# Mutations in a minibinder against a putative bacterial enzyme

The target was a bacterial protein annotated as a putative enzyme.

Target sequence: MNPNPRPRPFHQVDVFAGLAYRGNPLAVVLDAQGLDAATMQHFANWTNLSETTFLLPPRDPRADYRVRIFTGSEEFPFAGHPTLGSAHTWLESGGVPKSDGCVVQECAAGLVRIKRDGGRLALPRRP

Starting binder sequence: VERELSDYEAFFADSNLPELRRFYRKMLRVMRRYGLSPEEKEEAFAYAITLMIAYAGKMSDKEFLEAFEAFVRELAERRRQ

Here is the predicted structure of the unmutated complex.
């Protein structure tokens, strides 16, 4: 065991802010390069939140980042609220989108364009 | 109504899992023993999250707390320089 693992920025984002009983926040690990899937799944289980996301360098040059999305028990290829929360966190942490007007997420479902409209984020309609 | 609780500290302090809240209390006792400043406490909680992310499912509670205390001791010793 390496006692000095590389620090990784970590945030909790309340996607449902403003509700009387706030929903489970999304946990976001902004720099997950080098983590294996089993470790990501175990950590996601420990958060005890609905979802935890892990951001990675994109493989596709059109994407701003790649994301992996975990529940406490399994990985999903895509999920709407984790997508919006991850994009928000990435932008707030200094992410600079490659394209005007959108953030492009790479995930197991492919590339997902997240529209930016006056500082707000929106997903395209579900196909 | 300013909130000072960082995401690192909140992960433990506000967890729905009792064992994580117990870790929080143990970590606070360690940090109090070494007299950490608020900035040093934040650094210690960030280290704790770093360990949890890196070694989830691979580190015992005892190993975690020992590594945490060693890091806190190092922070306290750094301050004397």
């Amino acid at each position: 065991m390496n006692p000095n693992p590389r620090p990784r920025p970590f945030h909790q984002v309340d996607v449902f802010a403003g509700l009387a009983y706030r929903g489970n926040p999304l946990a976001v690990v902004l720099d997950a390069q080098g983590l294996d899937a089993a470790t990501m799944q175990h950590f996601a289980n420990w958060t005890n939140l609905s979802e935890t996301t892990f951001l990675l360098p994109p493989r596709d040059p059109r994407a701003d980042y790649r994301v992996r999305i975990f529940t406490g028990s399994e990985e999903f290829p895509f999920a709407g609220h984790p997508t919006l929360g991850s994009a928000h966190t990435w932008l707030e942490s200094g992410g600079v989108p490659k394209s005007d007007g959108c953030v492009v997420q790479e995930c197991a479902a492919g590339l997902v364009r997240i529209k930016r409209d006056g500082g707000r984020l929106a997903l395209p309609r579900r196909p | 109504v300013e909130r000072e609780l960082s995401d690192y500290e909140a992960f433990f302090a506000d967890s729905n899992l009792p064992e994580l809240r117990r870790f929080y209390r143990k970590m606070l006792r360690v940090m109090r023993r070494y007299g950490l400043s608020p900035e040093e406490k934040e650094e210690a909680f960030a280290y704790a999250i770093t360990l949890m992310i890196a070694y989830a499912g691979k580190m015992s509670d005892k190993e975690f707390l020992e590594a945490f205390e060693a890091f806190v001791r190092e922070l306290a010793e750094r301050r004397r320089q």

All structures and binding outcomes were computed, and none was checked by experiment.

## Round 1: Asp7

The first mutation put tyrosine in place of Asp7, in the binder's first helix, which hydrogen-bonded to the target's His11 and Gln12. In the predictions, this appeared to compromise binding, so the starting sequence remained the working design.

The binder shifted, leaving the tyrosine against target Gly18 and pulling binder Tyr8 and Phe11 off target Phe10. The aspartate's hydrogen bonds had probably anchored this helix.

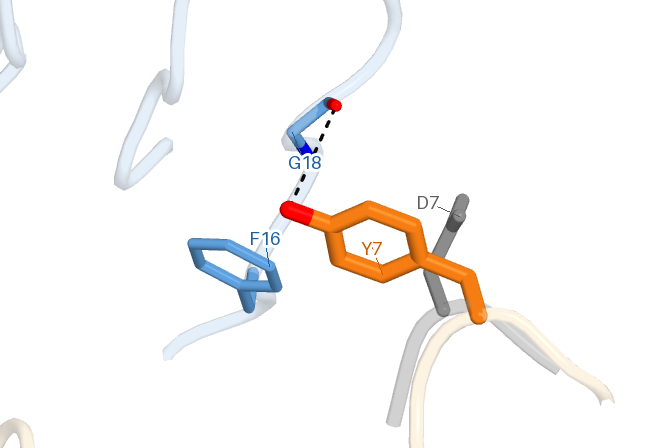
Tyrosine (orange) in place of Asp7 (gray, old binder laid onto the new pose), with target Phe16 and Gly18 in blue. Only one of the repeated predictions is pictured each time, with dashes for its possible hydrogen bonds; the text goes by what most predictions agree on, which may be fewer bonds.

## Round 2: Leu20, Thr50 and Ala54

The binder received isoleucine in place of Leu20, asparagine in place of Thr50 and aspartate in place of Ala54. Leu20, in the second helix, lay against target Trp46; in the third helix, Thr50 touched target Pro5 and Pro7, and Ala54 touched Pro5. With these mutations, the modelled complex seemed far more tightly bound, and all three entered the working design.

The packing persisted, while Asn50 hydrogen-bonded to the backbone of target Arg8. Asp54 bonded to the backbone of target Arg6 and formed a salt bridge with Arg8. Polar partners plausibly suited this loop's exposed backbone and positive charge, although no mutation could be credited alone.

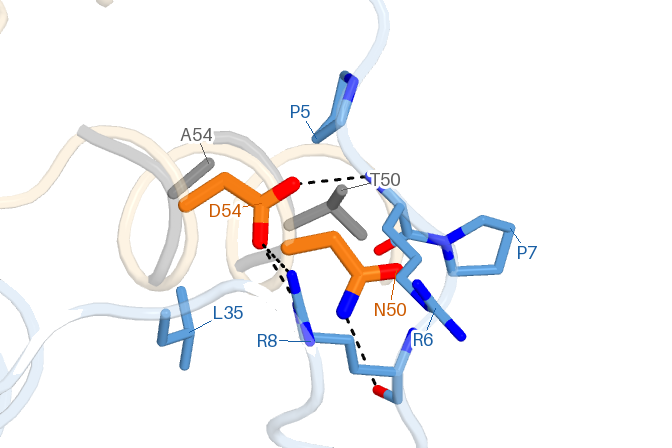
Asparagine in place of Thr50 and aspartate in place of Ala54, with target Pro5 to Arg8 and Leu35.

## Round 3: Ile49

This round put leucine in place of Ile49, a third-helix binder residue resting on target Phe10. The model suggested that affinity stayed about where it was, and Ile49 was retained.

Leucine reached both Phe10 and Phe43 of the target, but binder Phe11 and Phe12 left target Trp46. Either hydrophobic isomer apparently fitted.

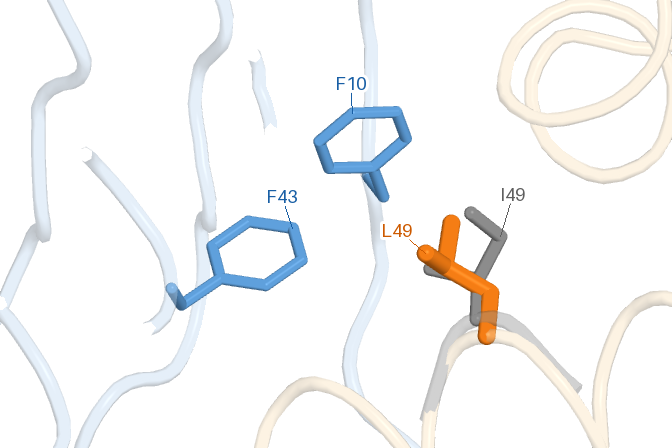
Leucine in place of Ile49, with target Phe10 and Phe43.

## Round 4: Ile53

The third helix received methionine in place of Ile53, which sat against the target's Val29, Leu35 and Phe43. This mutation was expected to make binding much weaker and was dropped.

Methionine kept Val29 and Phe43, lost Leu35, and extended to the target's Arg8 and Phe10. A compact, branched side chain probably filled this hydrophobic patch better than a long, flexible one.

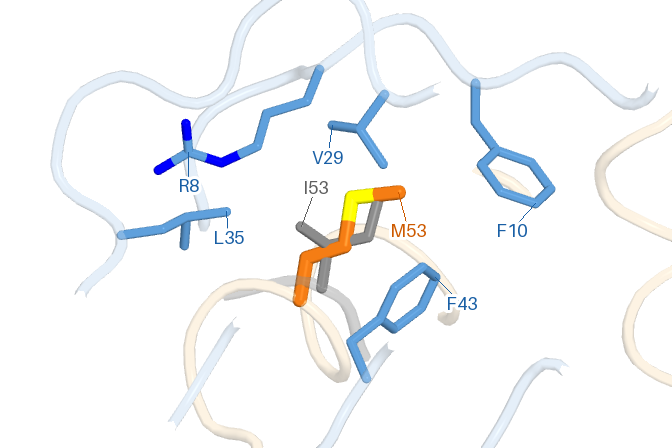
Methionine in place of Ile53, with target Arg8, Phe10, Val29, Leu35 and Phe43.

## Round 5: Ala67

The binder's fourth helix received lysine in place of Ala67, which touched target Pro3. Computationally, the mutation appeared to impair binding, so alanine stayed.

Lysine found no lasting partner, and binder Tyr47 and Leu51 also lost their contacts with Pro3. A long, charged side chain may have displaced the target's N-terminal segment.

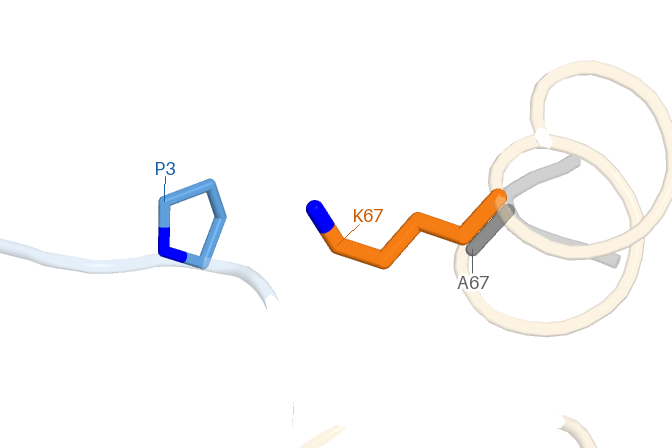
Lysine in place of Ala67, with target Pro3.

## Round 6: Asp7

This round put isoleucine in place of Asp7, the binder's hydrogen-bonding partner for target His11 and Gln12. The predicted complex seemed far more loosely bound, and the working design was unchanged.

Isoleucine still touched both residues but formed no hydrogen bonds. Together with the tyrosine result, this implied that the target's strand needed polar pairing as well as contact.

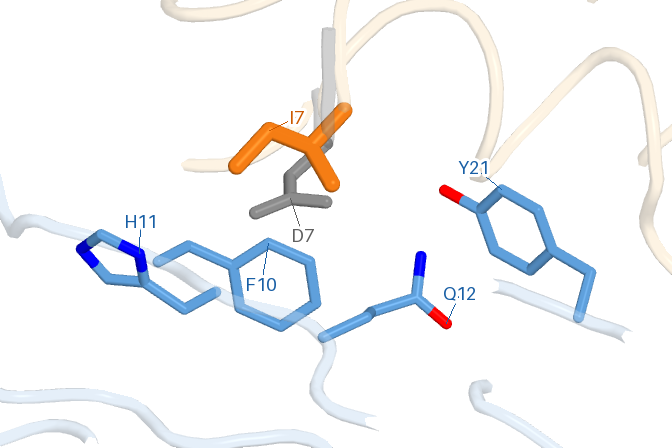
Isoleucine in place of Asp7, with target Phe10, His11, Gln12 and Tyr21.

## Round 7: Leu17, Gly57 and Glu66

The binder received phenylalanine in place of both Leu17 and Gly57, and aspartate in place of Glu66. Of the loop residues, Leu17 touched target Asn48 and Gly57 grazed target His42; Glu66, in the fourth helix, had no stable target contact. The model suggested lower affinity than before, and none was kept.

Phe17 added target Trp46, Phe57 packed against His42, and Asp66 remained unengaged. However, binder Asp7 lost its hydrogen bond to target His11. The bulky rings may have unsettled the interface, but their effects were not separated.

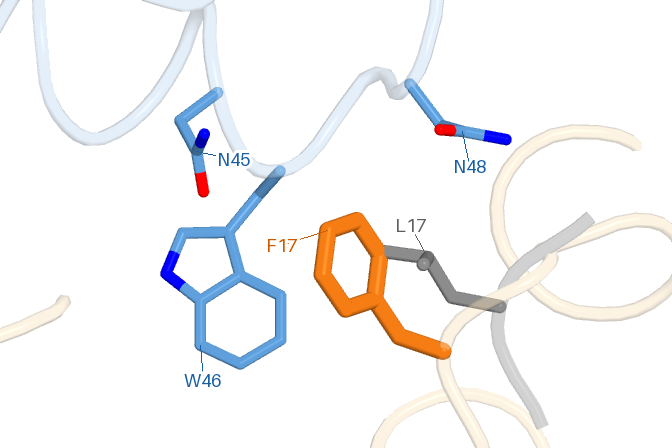
Phenylalanine in place of Leu17, with target Asn45, Trp46 and Asn48.

## Round 8: Ala70

The fourth helix received glutamate in place of Ala70, which only brushed target Asn2. Binding was expected to be little different, and the mutation was not adopted.

Glutamate made no persistent target contact, consistent with a position at the interface's margin.

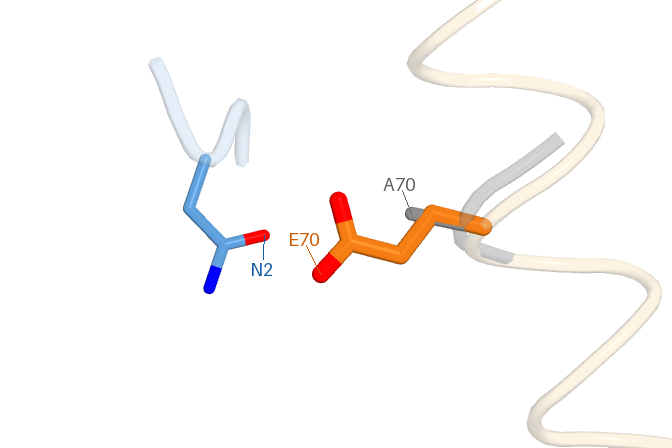
Glutamate in place of Ala70, with target Asn2.

## Round 9: Asn50, Tyr55 and Ala56

The binder received aspartate in place of Asn50, methionine in place of Tyr55 and tryptophan in place of Ala56. On the target, Asn50 contacted Pro5, Pro7 and the Arg8 backbone, Tyr55 covered Pro3 and Pro5, and Ala56 met His42 and Phe43. In the predictions, the combination appeared to compromise binding severely and was discarded.

Asp50 kept the asparagine's contacts, but Met55 left the prolines, and Trp56 traded Phe43 for target Ala38 and Thr39. Added charge, lost ring packing or excess bulk could each have contributed.

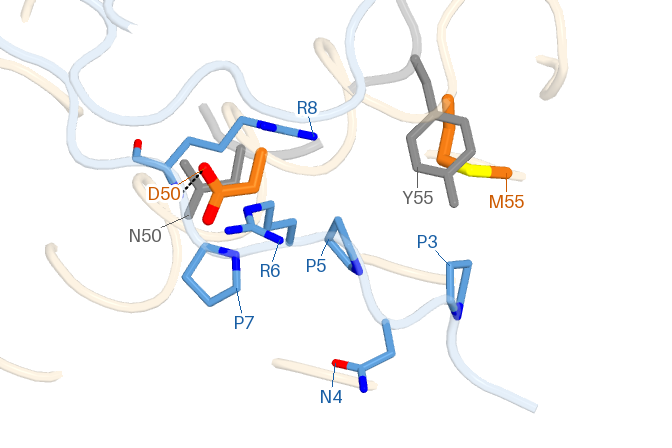
Aspartate in place of Asn50 and methionine in place of Tyr55, with target Pro3 to Arg8.

## Round 10: Phe23, Leu51 and Ile53

The binder received glutamine in place of Phe23, tyrosine in place of Leu51 and methionine in place of Ile53. Phe23, in the second helix, had no regular target contact; Leu51 touched target Pro3 and Pro5, and Ile53 met target Val29, Leu35 and Phe43. The modelled complex seemed much more loosely bound, and all three were dropped.

Gln23 stayed off the target, Tyr51 exchanged Pro3 for target Met1, and binder Tyr55 lost both prolines. Met53 again lost Leu35 and, given round 4, might have sufficed to explain the result.

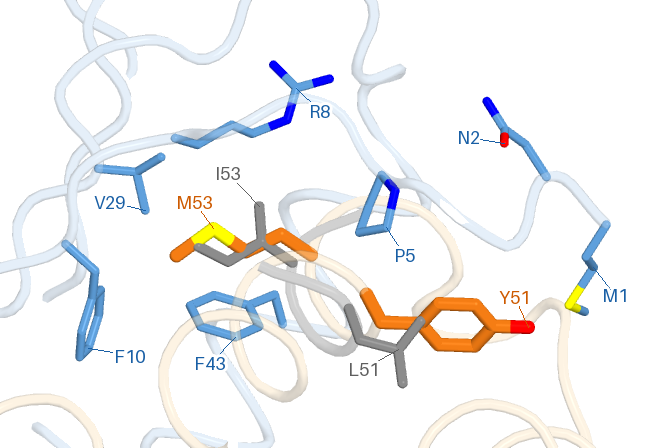
Methionine in place of Ile53 and tyrosine in place of Leu51, with target Met1, Pro5, Val29, Phe43 and nearby residues.

## Round 11: Met52

The third helix received arginine in place of Met52, which lay against target Phe43 and Trp46. The model suggested higher affinity than before, and Arg52 joined the working design.

Arginine kept both aromatic partners, possibly adding a cation–π attraction. New hydrogen bonds also linked binder Tyr8 to the backbone of target Arg8 and Phe10, and binder Asn16 to that of target Asn48, so the benefit may have been partly indirect.

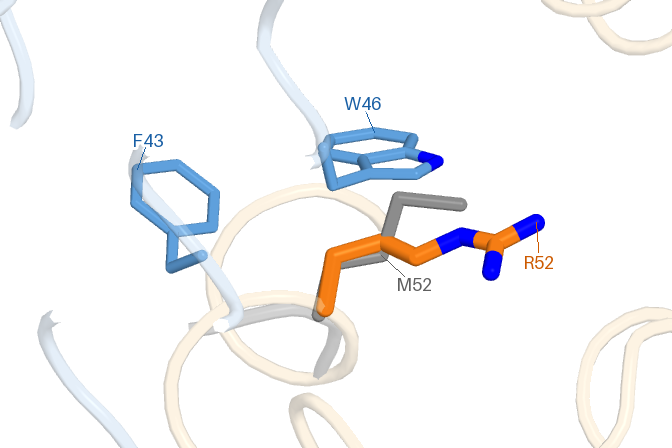
Arginine in place of Met52, with target Phe43 and Trp46.

## Round 12: Asn50

This round put glutamate in place of Asn50, which packed against target Pro5, Pro7 and Arg8 and bonded to the Arg8 backbone. The mutation was expected to weaken binding greatly, so asparagine stayed.

Glutamate retained the hydrogen bond and shifted its packing from Arg8 to target Arg6, while binder Tyr8 lost its bond to the target's Phe10 backbone. The contacts hardly explained so large an effect; a negative charge near binder Asp54 may have been unfavorable.

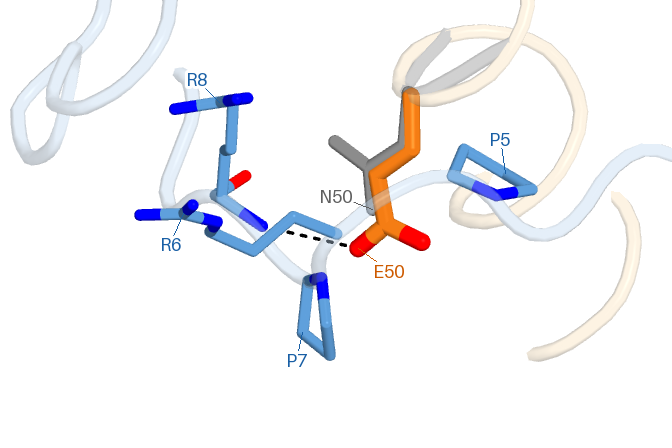
Glutamate in place of Asn50, with target Pro5 to Arg8.

## Round 13: Asn50

Next came histidine in place of Asn50, facing the same proline-rich target loop. Computationally, the mutation appeared roughly neutral and was not carried forward.

Histidine preserved the packing and the backbone hydrogen bond, and also touched target Arg6. Being polar and largely uncharged, it probably served much as asparagine did.

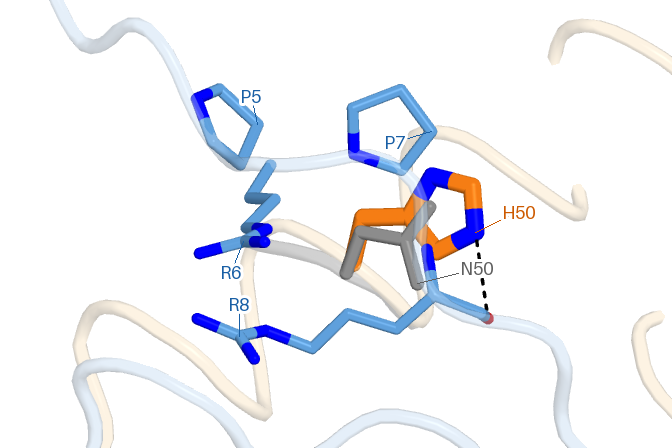
Histidine in place of Asn50, with target Pro5 to Arg8.

## Round 14: Asn50

This round put leucine in place of Asn50, the binder's link to the target's Arg8 backbone. The predicted complex seemed far more loosely bound, and the working design kept asparagine.

Leucine touched only target Arg6 and Pro7, without the hydrogen bond, and binder Asp7 detached from target Gln12. Across the variants, position 50 seemed to need hydrogen bonding without negative charge.

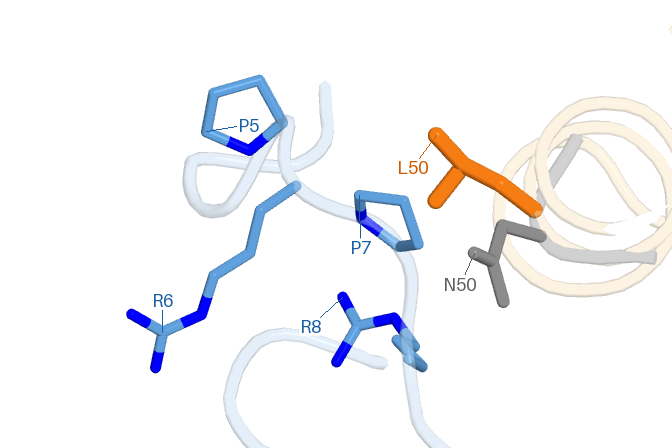
Leucine in place of Asn50, with target Pro5 to Arg8.

## Round 15: Ala56

The loop after the third helix received asparagine in place of Ala56, which rested on target His42 and Phe43. The model suggested that affinity fell, so alanine was retained.

Asparagine bonded to the His42 backbone and touched target Trp46, but lost Phe43, as tryptophan had. A small side chain probably sat best against this target helix.

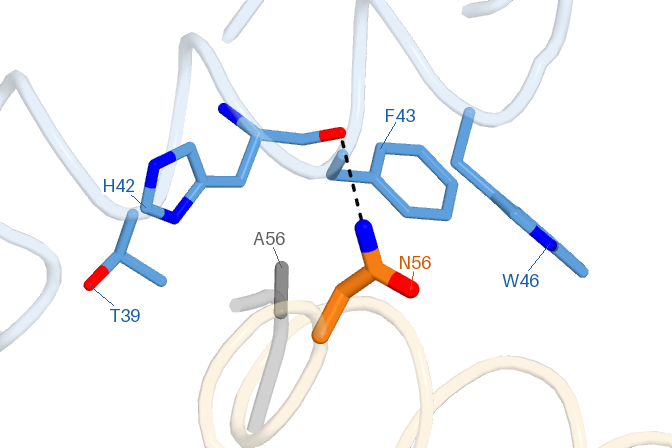
Asparagine in place of Ala56, with target Thr39, His42, Phe43 and Trp46.

## Round 16: Leu51

The third helix received alanine in place of Leu51, which touched target Pro3 and Pro5. This mutation was expected to tighten binding and entered the working design.

Alanine touched only Pro5, and binder Lys58 lost its hydrogen bond to target Thr39. These losses did not explain the gain, though less bulk may have let the target's N-terminal segment settle more easily.

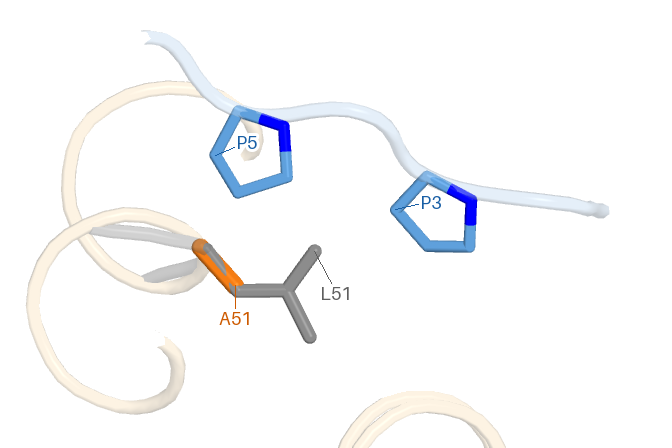
Alanine in place of Leu51, with target Pro3 and Pro5.

## Round 17: Leu17

The loop after the first helix received serine in place of Leu17, which contacted target Asn48. In the predictions, this appeared about neutral, and leucine stayed.

Serine also touched Asn48, while binder Ile20 gained target Thr47 and binder Asp7 lost part of its hold on target Gln12. A large hydrophobic group seemed unnecessary here.

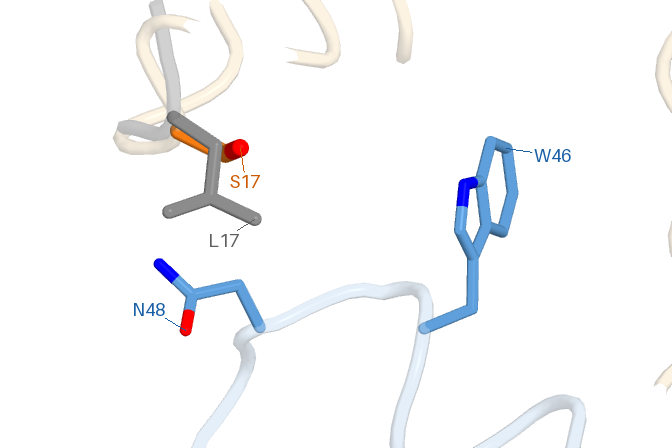
Serine in place of Leu17, with target Trp46 and Asn48.

## Round 18: Asp14

The first helix received tyrosine in place of Asp14, which made only glancing contact with target Gly23. The modelled complex seemed about as tightly bound, and the mutation was not kept.

Tyrosine found no stable partner, probably because this position lay at the interface's edge.

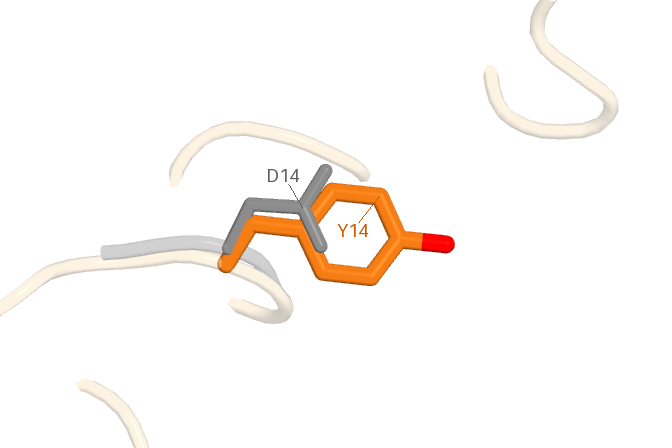
Tyrosine in place of Asp14, with no target residue close enough to be drawn.

## Final design and target preferences

The best design overall was that of round 16, carrying Ile20, Asn50, Ala51, Arg52 and Asp54. It was predicted to bind far better than the starting design, with a confidently modelled interface.

Final binder sequence: VERELSDYEAFFADSNLPEIRRFYRKMLRVMRRYGLSPEEKEEAFAYAINARIDYAGKMSDKEFLEAFEAFVRELAERRRQ

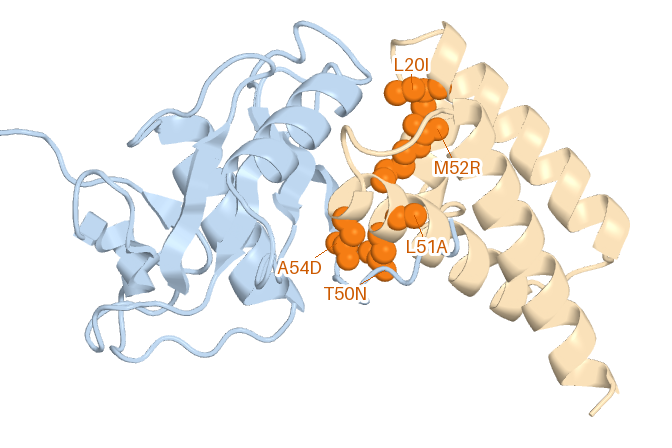
The final complex, with the target pale blue, the binder pale orange and side chains that differ from the start as orange spheres.

Along the target's proline-rich N-terminal loop, the predictions favored a neutral hydrogen-bonding residue at binder position 50 (asparagine or histidine) and alanine at 51 and 67. Binder Asp54 paired with target Arg8 and binder Tyr55 covered the prolines, although neither was tested alone. Against target His11 and Gln12, they favored aspartate at binder position 7.

On the target's hydrophobic surface, they favored isoleucine at binder position 53 against Val29, Leu35 and Phe43, and isoleucine or leucine at 49 against Phe10. Arginine was preferred at 52 against Phe43 and Trp46, and alanine at 56 against His42 and Phe43. Binder Phe11, Phe12 and Ile20 supplied further packing on target Trp46.

The predictions argued against tyrosine or isoleucine at binder position 7, glutamate or leucine at 50, methionine at 53, asparagine at 56 and lysine at 67.